The binder covers a patch of helices and adjoining loops on a peptidoglycan-binding protein from Bradyrhizobium. It is a 116-residue nanobody, numbered sequentially rather than by an antibody scheme. All structures and binding outcomes here are computed, not measured.

Target sequence: MRERSTLGDRARSTILRPSAPIPLGNRNERRIAAVQRALTKYGYGQLQPTGTGGTDTQAAIVKFERSRKLPVTGQVSDRLVRELTAVIGHPVE

Starting nanobody: QVQLVESGGGLVQPGGRLRLSCAASGFAFSNMAYQWYRQSPGTERELVAAILDGISYIDYGDSVKGRFTISRDNAKTTVYLEMNSLKPEDTATYYCSASTVTKTYWGRGTQVTVSS

Structure prediction before any mutation:
């Protein structure tokens, strides 16, 4: 049974609720959201996993990069993901 | 459309100073980190200075610390590089860049030449 769209999502009864938020659109948005979750969990910021990076997400990335003595970019990159993975001990998800 | 336009370059004597400007348009100015890079022929592009508004983060390349100052004016959507005590080693094309968490946009560059 298909869920309703975002507008009017409360129109269906409480019989069945989506088990998870609607997935983010593309691979980049999912990757950014995963990075936002990891940075928040490990104390580098207080980020909602929106999949869109604003200045708060950039700042958290910079804080992590500085703590790891990495080139400071403020960007989600393969290097950032590798370094986060190394710190947290499991894939960034 | 994103545009970064550098200006203020030129020929200057050693010990002199210049102020570079980077006028930004086509995006929300306050949502970006900004950098100045430079490149001389035969070398890789190097970071000169960076500014990120969200944590008052400012950083400089080792060779320019104490001589260069990066700043931004959100009302004018402009990033500046104040360059003091210029040396021949500072001769390069200087590029402004703006970055999000996933993308970097580049200006076309402005030439700075420090020579007697």

In the binder's CDR2 loop, L52 lies against target Q58, A59 and V62, I55 against target A59, and Y57 against target V62 and R66. In CDR3, V101 sits among target G53, T57, Q58, I61 and V76, and its backbone hydrogen-bonds to that of target V76. T102 touches target I32, while T100, K103 and T104 hydrogen-bond to target Q75.

Each trial modifies the template, meaning the best design so far, and is compared with it. Residues belong to the binder unless marked as the target's.

## Trial 1: I55V/T102L

The I55V/T102L variant receives its verdict: predicted to be a roughly equivalent binder. The shorter V55 still reaches target A59, and L102 keeps target I32 while adding target N28. The extra contact brings no evident benefit in this pair, and the template stays.

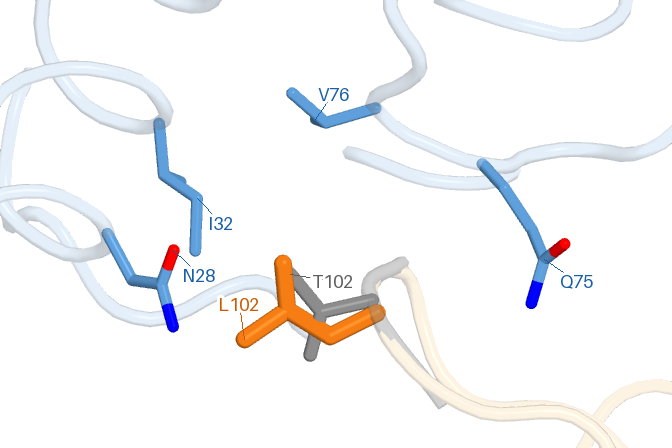
T102L beside target N28, I32, Q75 and V76, with the old side chain gray, the new one orange and target residues blue. These views use one predicted model apiece and draw its polar contacts as dashes; some don't hold up in repeat predictions, and the text doesn't count them.

## Trial 2: S30D/L52D

If the template takes S30D/L52D, it is predicted to bind far less strongly. S30, in CDR1, has no stable target contact, whereas L52 rests on target Q58, A59 and V62. The variant cannot be placed reliably. A charge against that largely nonpolar patch is a plausible cause, though S30D may contribute.

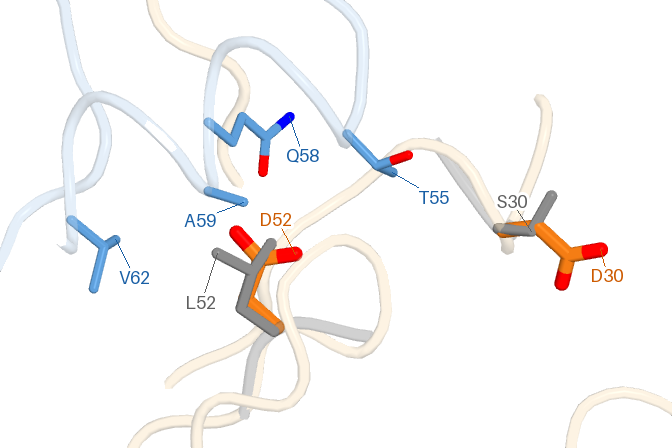
L52D and S30D laid onto the template's pose, with target T55, Q58, A59 and V62.

## Trial 3: V101S

Put simply, V101S is expected to make the binder stick far less tightly. Valine nestles between the target helix bearing I61 and the loops bearing target G53 and V76; with serine, no dependable binding arrangement emerges. A small polar side chain probably leaves this pocket underfilled.

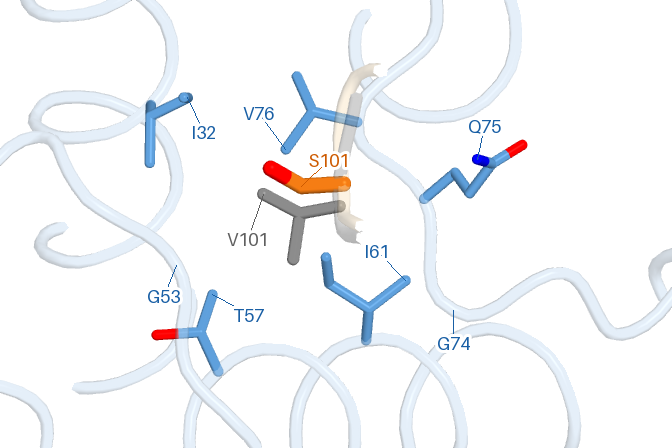
V101S overlaid on the template's pose, among target G53, T57, I61 and V76.

## Trial 4: T102S

For T102S, the computed verdict is about equivalent binding. Losing the methyl group removes the contact with target I32, and serine only grazes target N28 and Q75. That contact appears dispensable, and the template is unchanged.

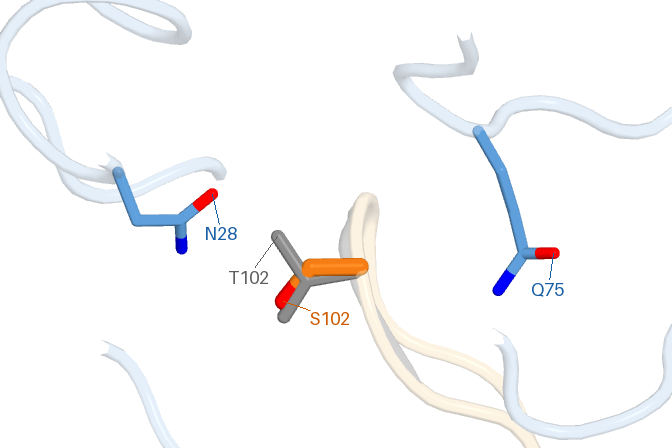
T102S near target N28 and Q75, with the old binder laid onto the new pose.

## Trial 5: T100I/T104V

With T100I/T104V, the binder is predicted to hold the target much less strongly. Both threonines hydrogen-bond to target Q75, T100 through its backbone, and the variant has no trustworthy pose. Removing hydroxyl groups around a polar partner may be the problem, but neither substitution is tested alone.

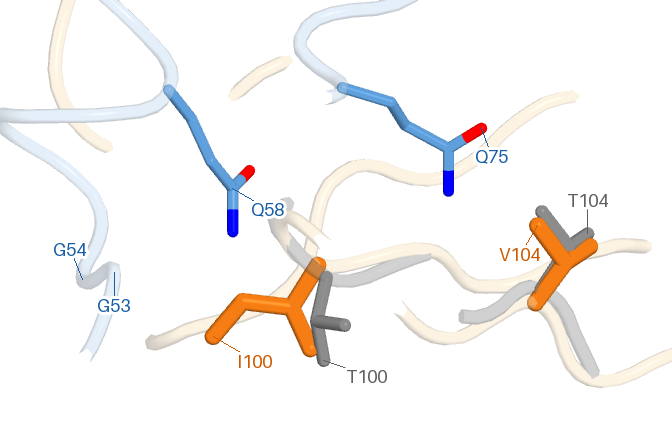
T100I and T104V laid onto the template's pose, with target G53, G54, Q58 and Q75.

## Trial 6: A33Q/Y57W

In short, A33Q/Y57W loosens the predicted grip. Where A33 only brushes target Q58, Q33 hydrogen-bonds to the backbone of target T73. W57 keeps tyrosine's contacts with target V62 and R66, and the I58 backbone gains a hydrogen bond to target R66. These contacts do not explain the decline.

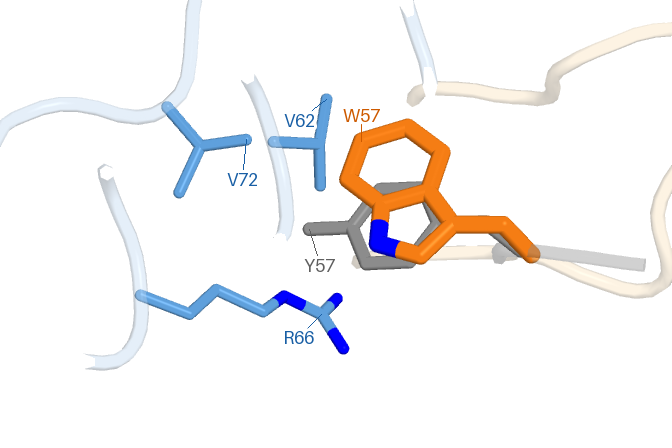
Y57W beside target V62, R66 and V72, with the old binder laid onto the new pose.

## Trial 7: Y57M/V101S

The verdict on Y57M/V101S is a severely impaired binder, as modelled. It gives up the ring against target V62 and R66 along with the pocket valine, and its placement is uncertain. V101S alone causes a large predicted loss, so the effect of methionine cannot be read here.

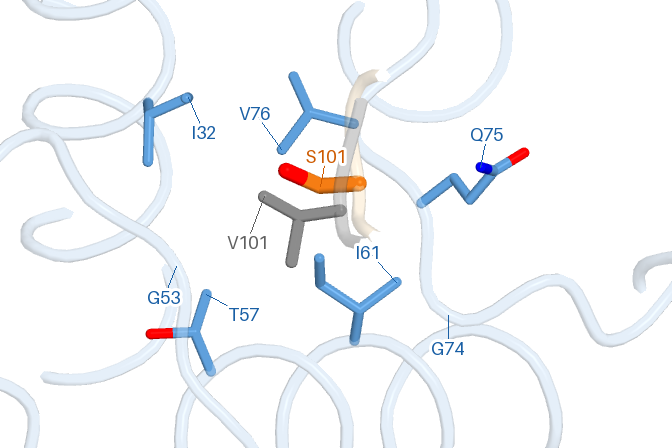
V101S superimposed on the template's pose, near target I32, T57, I61 and V76.

## Trial 8: Y57V/T100I

If Y57V/T100I is introduced, the binder is expected to bind less strongly. Y57 covers target V62 and R66, and the T100 backbone bonds to target Q75, but the variant's contacts cannot be assigned with confidence. Valine's shorter reach may matter, as may T100I, which also appears in trial 5.

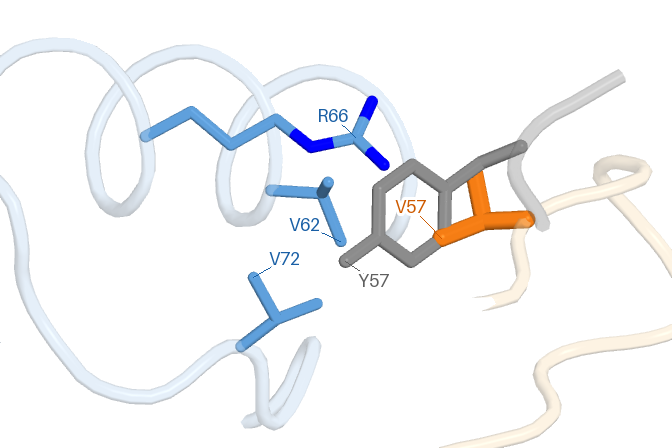
Y57V with target V62, R66 and V72.

## Trial 9: V101I/T102H

Simply stated, V101I/T102H makes the modelled binder stick much less tightly. No convincing pose replaces the one with V101 in its pocket and T102 on target I32. Even one added carbon might fit the pocket poorly, although histidine could equally be responsible.

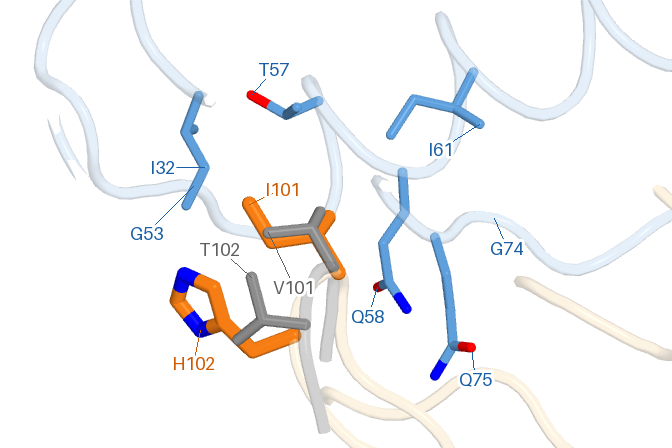
V101I and T102H with target I32, G53, T57, Q58 and I61.

## Trial 10: I55F/V101N

For I55F/V101N, the predicted verdict is greatly impaired binding. A ring replaces the isoleucine on target A59, an amide replaces the pocket valine, and the complex is left poorly defined. The result resembles V101S, consistent with a pocket that disfavors polar groups, but I55F confounds the reading.

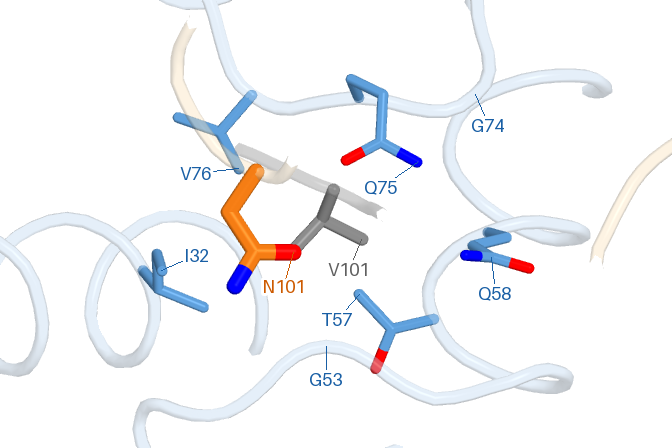
V101N with target I32, G53, T57, Q58 and V76.

## Trial 11: V101W

Given V101W, the binder is predicted to bind far less strongly. Valine's seat beside target T57 and I61 has no reliable counterpart in the variant. Tryptophan is probably too large, which suggests that hydrophobicity alone is insufficient here.

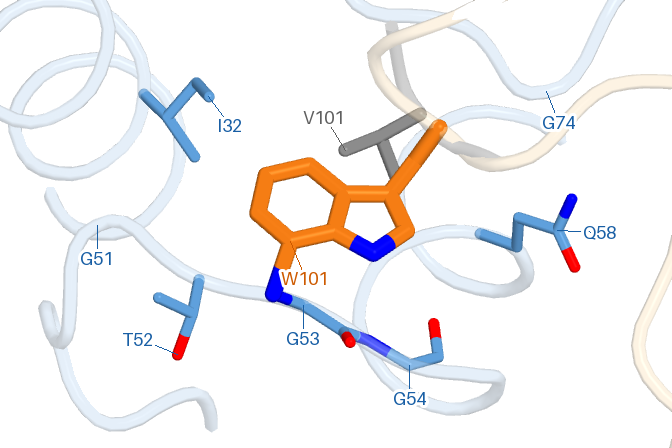
V101W with target I32, G53, G54, Q58 and G74.

## Trial 12: L52N/I55F

Put briefly, L52N/I55F greatly weakens the computed hold. Both original side chains lean on the helix around target A59, and the variant finds no well-defined position. As in trial 2, a polar residue at 52 accompanies a large loss, again alongside another substitution.

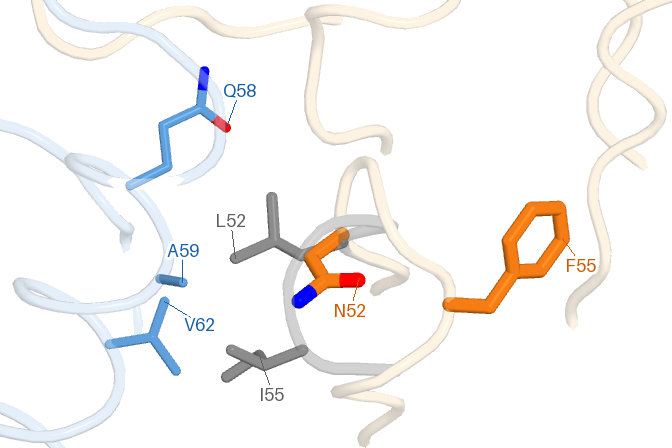
L52N and I55F laid onto the template's pose, with target Q58, A59 and V62.

## Trial 13: L52F/T102L

The verdict for L52F/T102L is a predicted improvement in binding. F52 retains target Q58 and V62 but not A59, while L102 touches target N28 as well as I32. A broad nonpolar ring may cover the helix better. The neutral result with T102L in trial 1 points toward F52 without isolating it. Both substitutions enter the template.

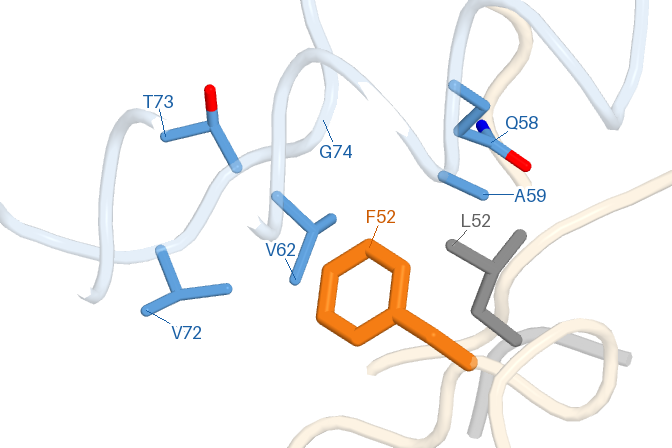
L52F with target Q58, A59, V62 and V72.

## Trial 14: G54P

If G54P is added, the binder is expected to bind about as strongly as before. Neither glycine nor proline makes lasting contact with the target from this CDR2 position. Any stiffening of the loop brings no evident gain, and the template keeps glycine.

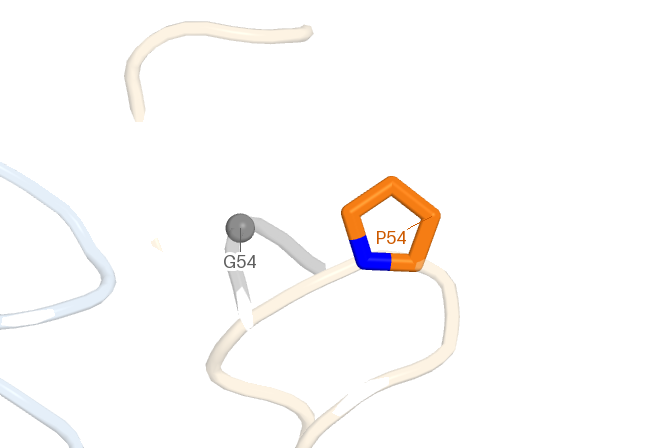
G54P with the old binder laid onto the new pose and no target residue close enough to draw.

## Trial 15: N31S/A33F

Put simply, N31S/A33F is predicted to make the binder stick more tightly. N31 skims target T55, and S31 skims target T55 and Q58. F33 exchanges alanine's faint touch on target Q58 for packing against target V72 and T73. Elsewhere, F52 gains target T55 and I55 gains target K63. The ring's reach to the target loop is a likely explanation, though the substitutions are not separated. Both join the template.

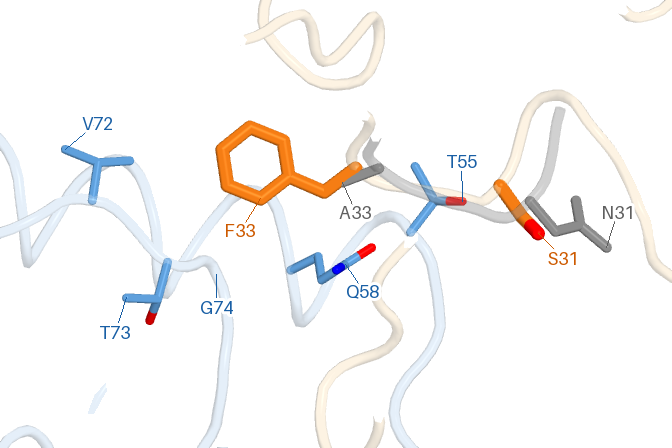
A33F and N31S with target T55, Q58, V72, T73 and G74.

## Trial 16: Y57V/T100H

For Y57V/T100H, the computed verdict is a heavily impaired binder. Y57 now spans target V62, R66 and V72, whereas valine scarcely reaches the first two, and I55 loses target K63. H100 preserves the backbone bond to target Q75. Lost CDR2 packing is the visible candidate, but histidine may also carry a cost.

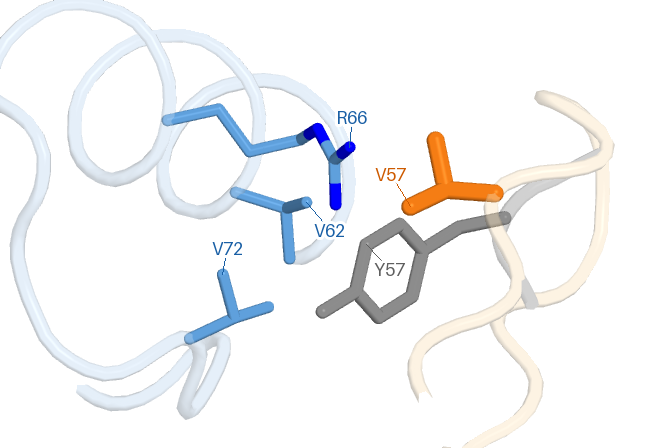
Y57V beside target V62, R66 and V72.

## Trial 17: G54P

If the current template takes G54P, it is predicted to bind more strongly. Glycine now lightly touches target T55, and proline settles against it, although F52 loses target T55 and I55 loses target A59. Since G54P is neutral in trial 14, the CDR1 substitutions may have brought this position within useful reach. P54 is carried forward.

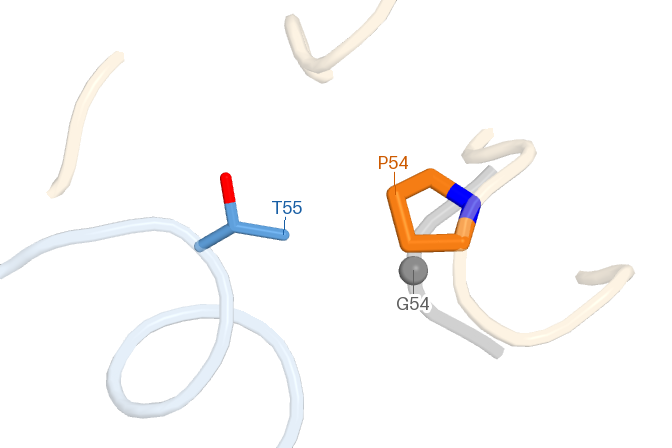
G54P with target T55.

## Trial 18: V101F

In short, V101F makes the modelled binder stick less tightly. Phenylalanine keeps the backbone bond to target V76 and adds packing with target I32, G54 and V76, while the T100 backbone gains a bond to target Q58. Contact with target I61 disappears, however. The ring may spread across the pocket without fitting it as valine does.

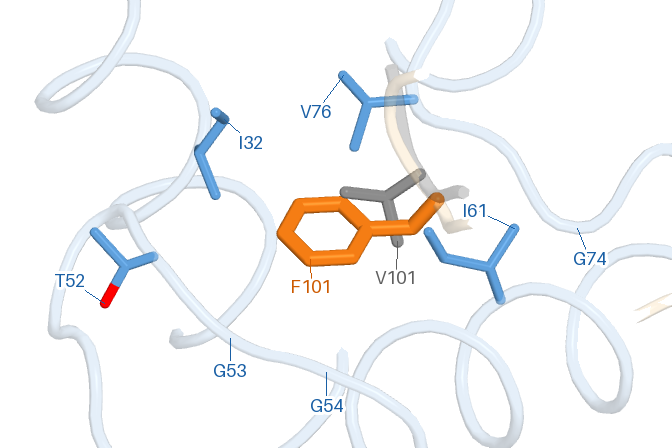
V101F with target I32, G53, G54, I61 and V76.

## Trial 19: K103Y

The verdict on K103Y is essentially equivalent predicted binding. The backbone bond to target Q75 survives, and tyrosine adds contact with target R4 to no clear advantage. This position seems to contribute mainly through its backbone, and the template keeps lysine.

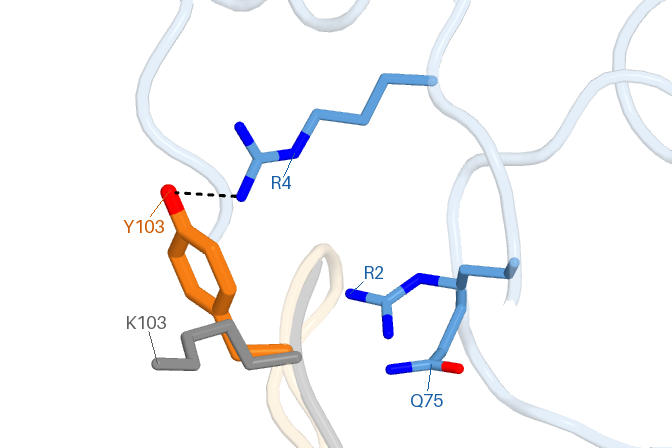
K103Y with target R2, R4 and Q75.

## What the target asks of a binder

The best design is the template from trial 17, carrying N31S/A33F/L52F/G54P/T102L. It is predicted to bind far better than the starting nanobody, with a confidently modelled interface.

Final sequence: QVQLVESGGGLVQPGGRLRLSCAASGFAFSSMFYQWYRQSPGTERELVAAIFDPISYIDYGDSVKGRFTISRDNAKTTVYLEMNSLKPEDTATYYCSASTVLKTYWGRGTQVTVSS

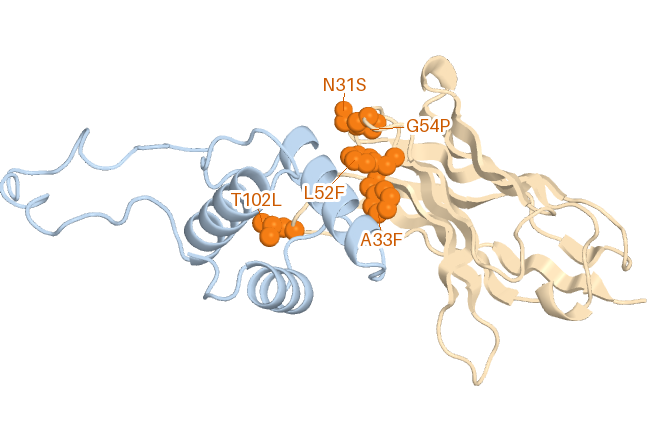
The whole final complex, with the target pale blue, the binder pale orange and side chains that differ from the start as orange spheres.

The predictions favor a compact, nonpolar valine at 101, seated among target G53, T57, Q58 and I61 and paired with the backbone of target V76. Serine, tryptophan and phenylalanine each lower predicted binding on their own. Around it, T100, K103 and T104 hydrogen-bond to target Q75, and the S99 backbone bonds to target Q58 in the final model. Both threonines are best retained, though they are only replaced in pairs of substitutions. Positions 102 and 103 are more forgiving, accepting serine and tyrosine respectively.

Across the rest of the site, the predictions favor broad nonpolar coverage: F52 on target Q58, A59 and V62, Y57 on target V62, R66 and V72, and F33 on target V72 and T73. The evidence for these rings also comes from paired substitutions. I55 extends the patch to target K63, and P54, resting on target T55, helps once S31 and F33 are present.

The changes to avoid are polar or bulky residues at 101 and, less certainly, polar residues at 52 or a shortened side chain at 57. Added contacts alone do not ensure better predicted binding, and a neutral substitution can be worth revisiting after its surroundings change.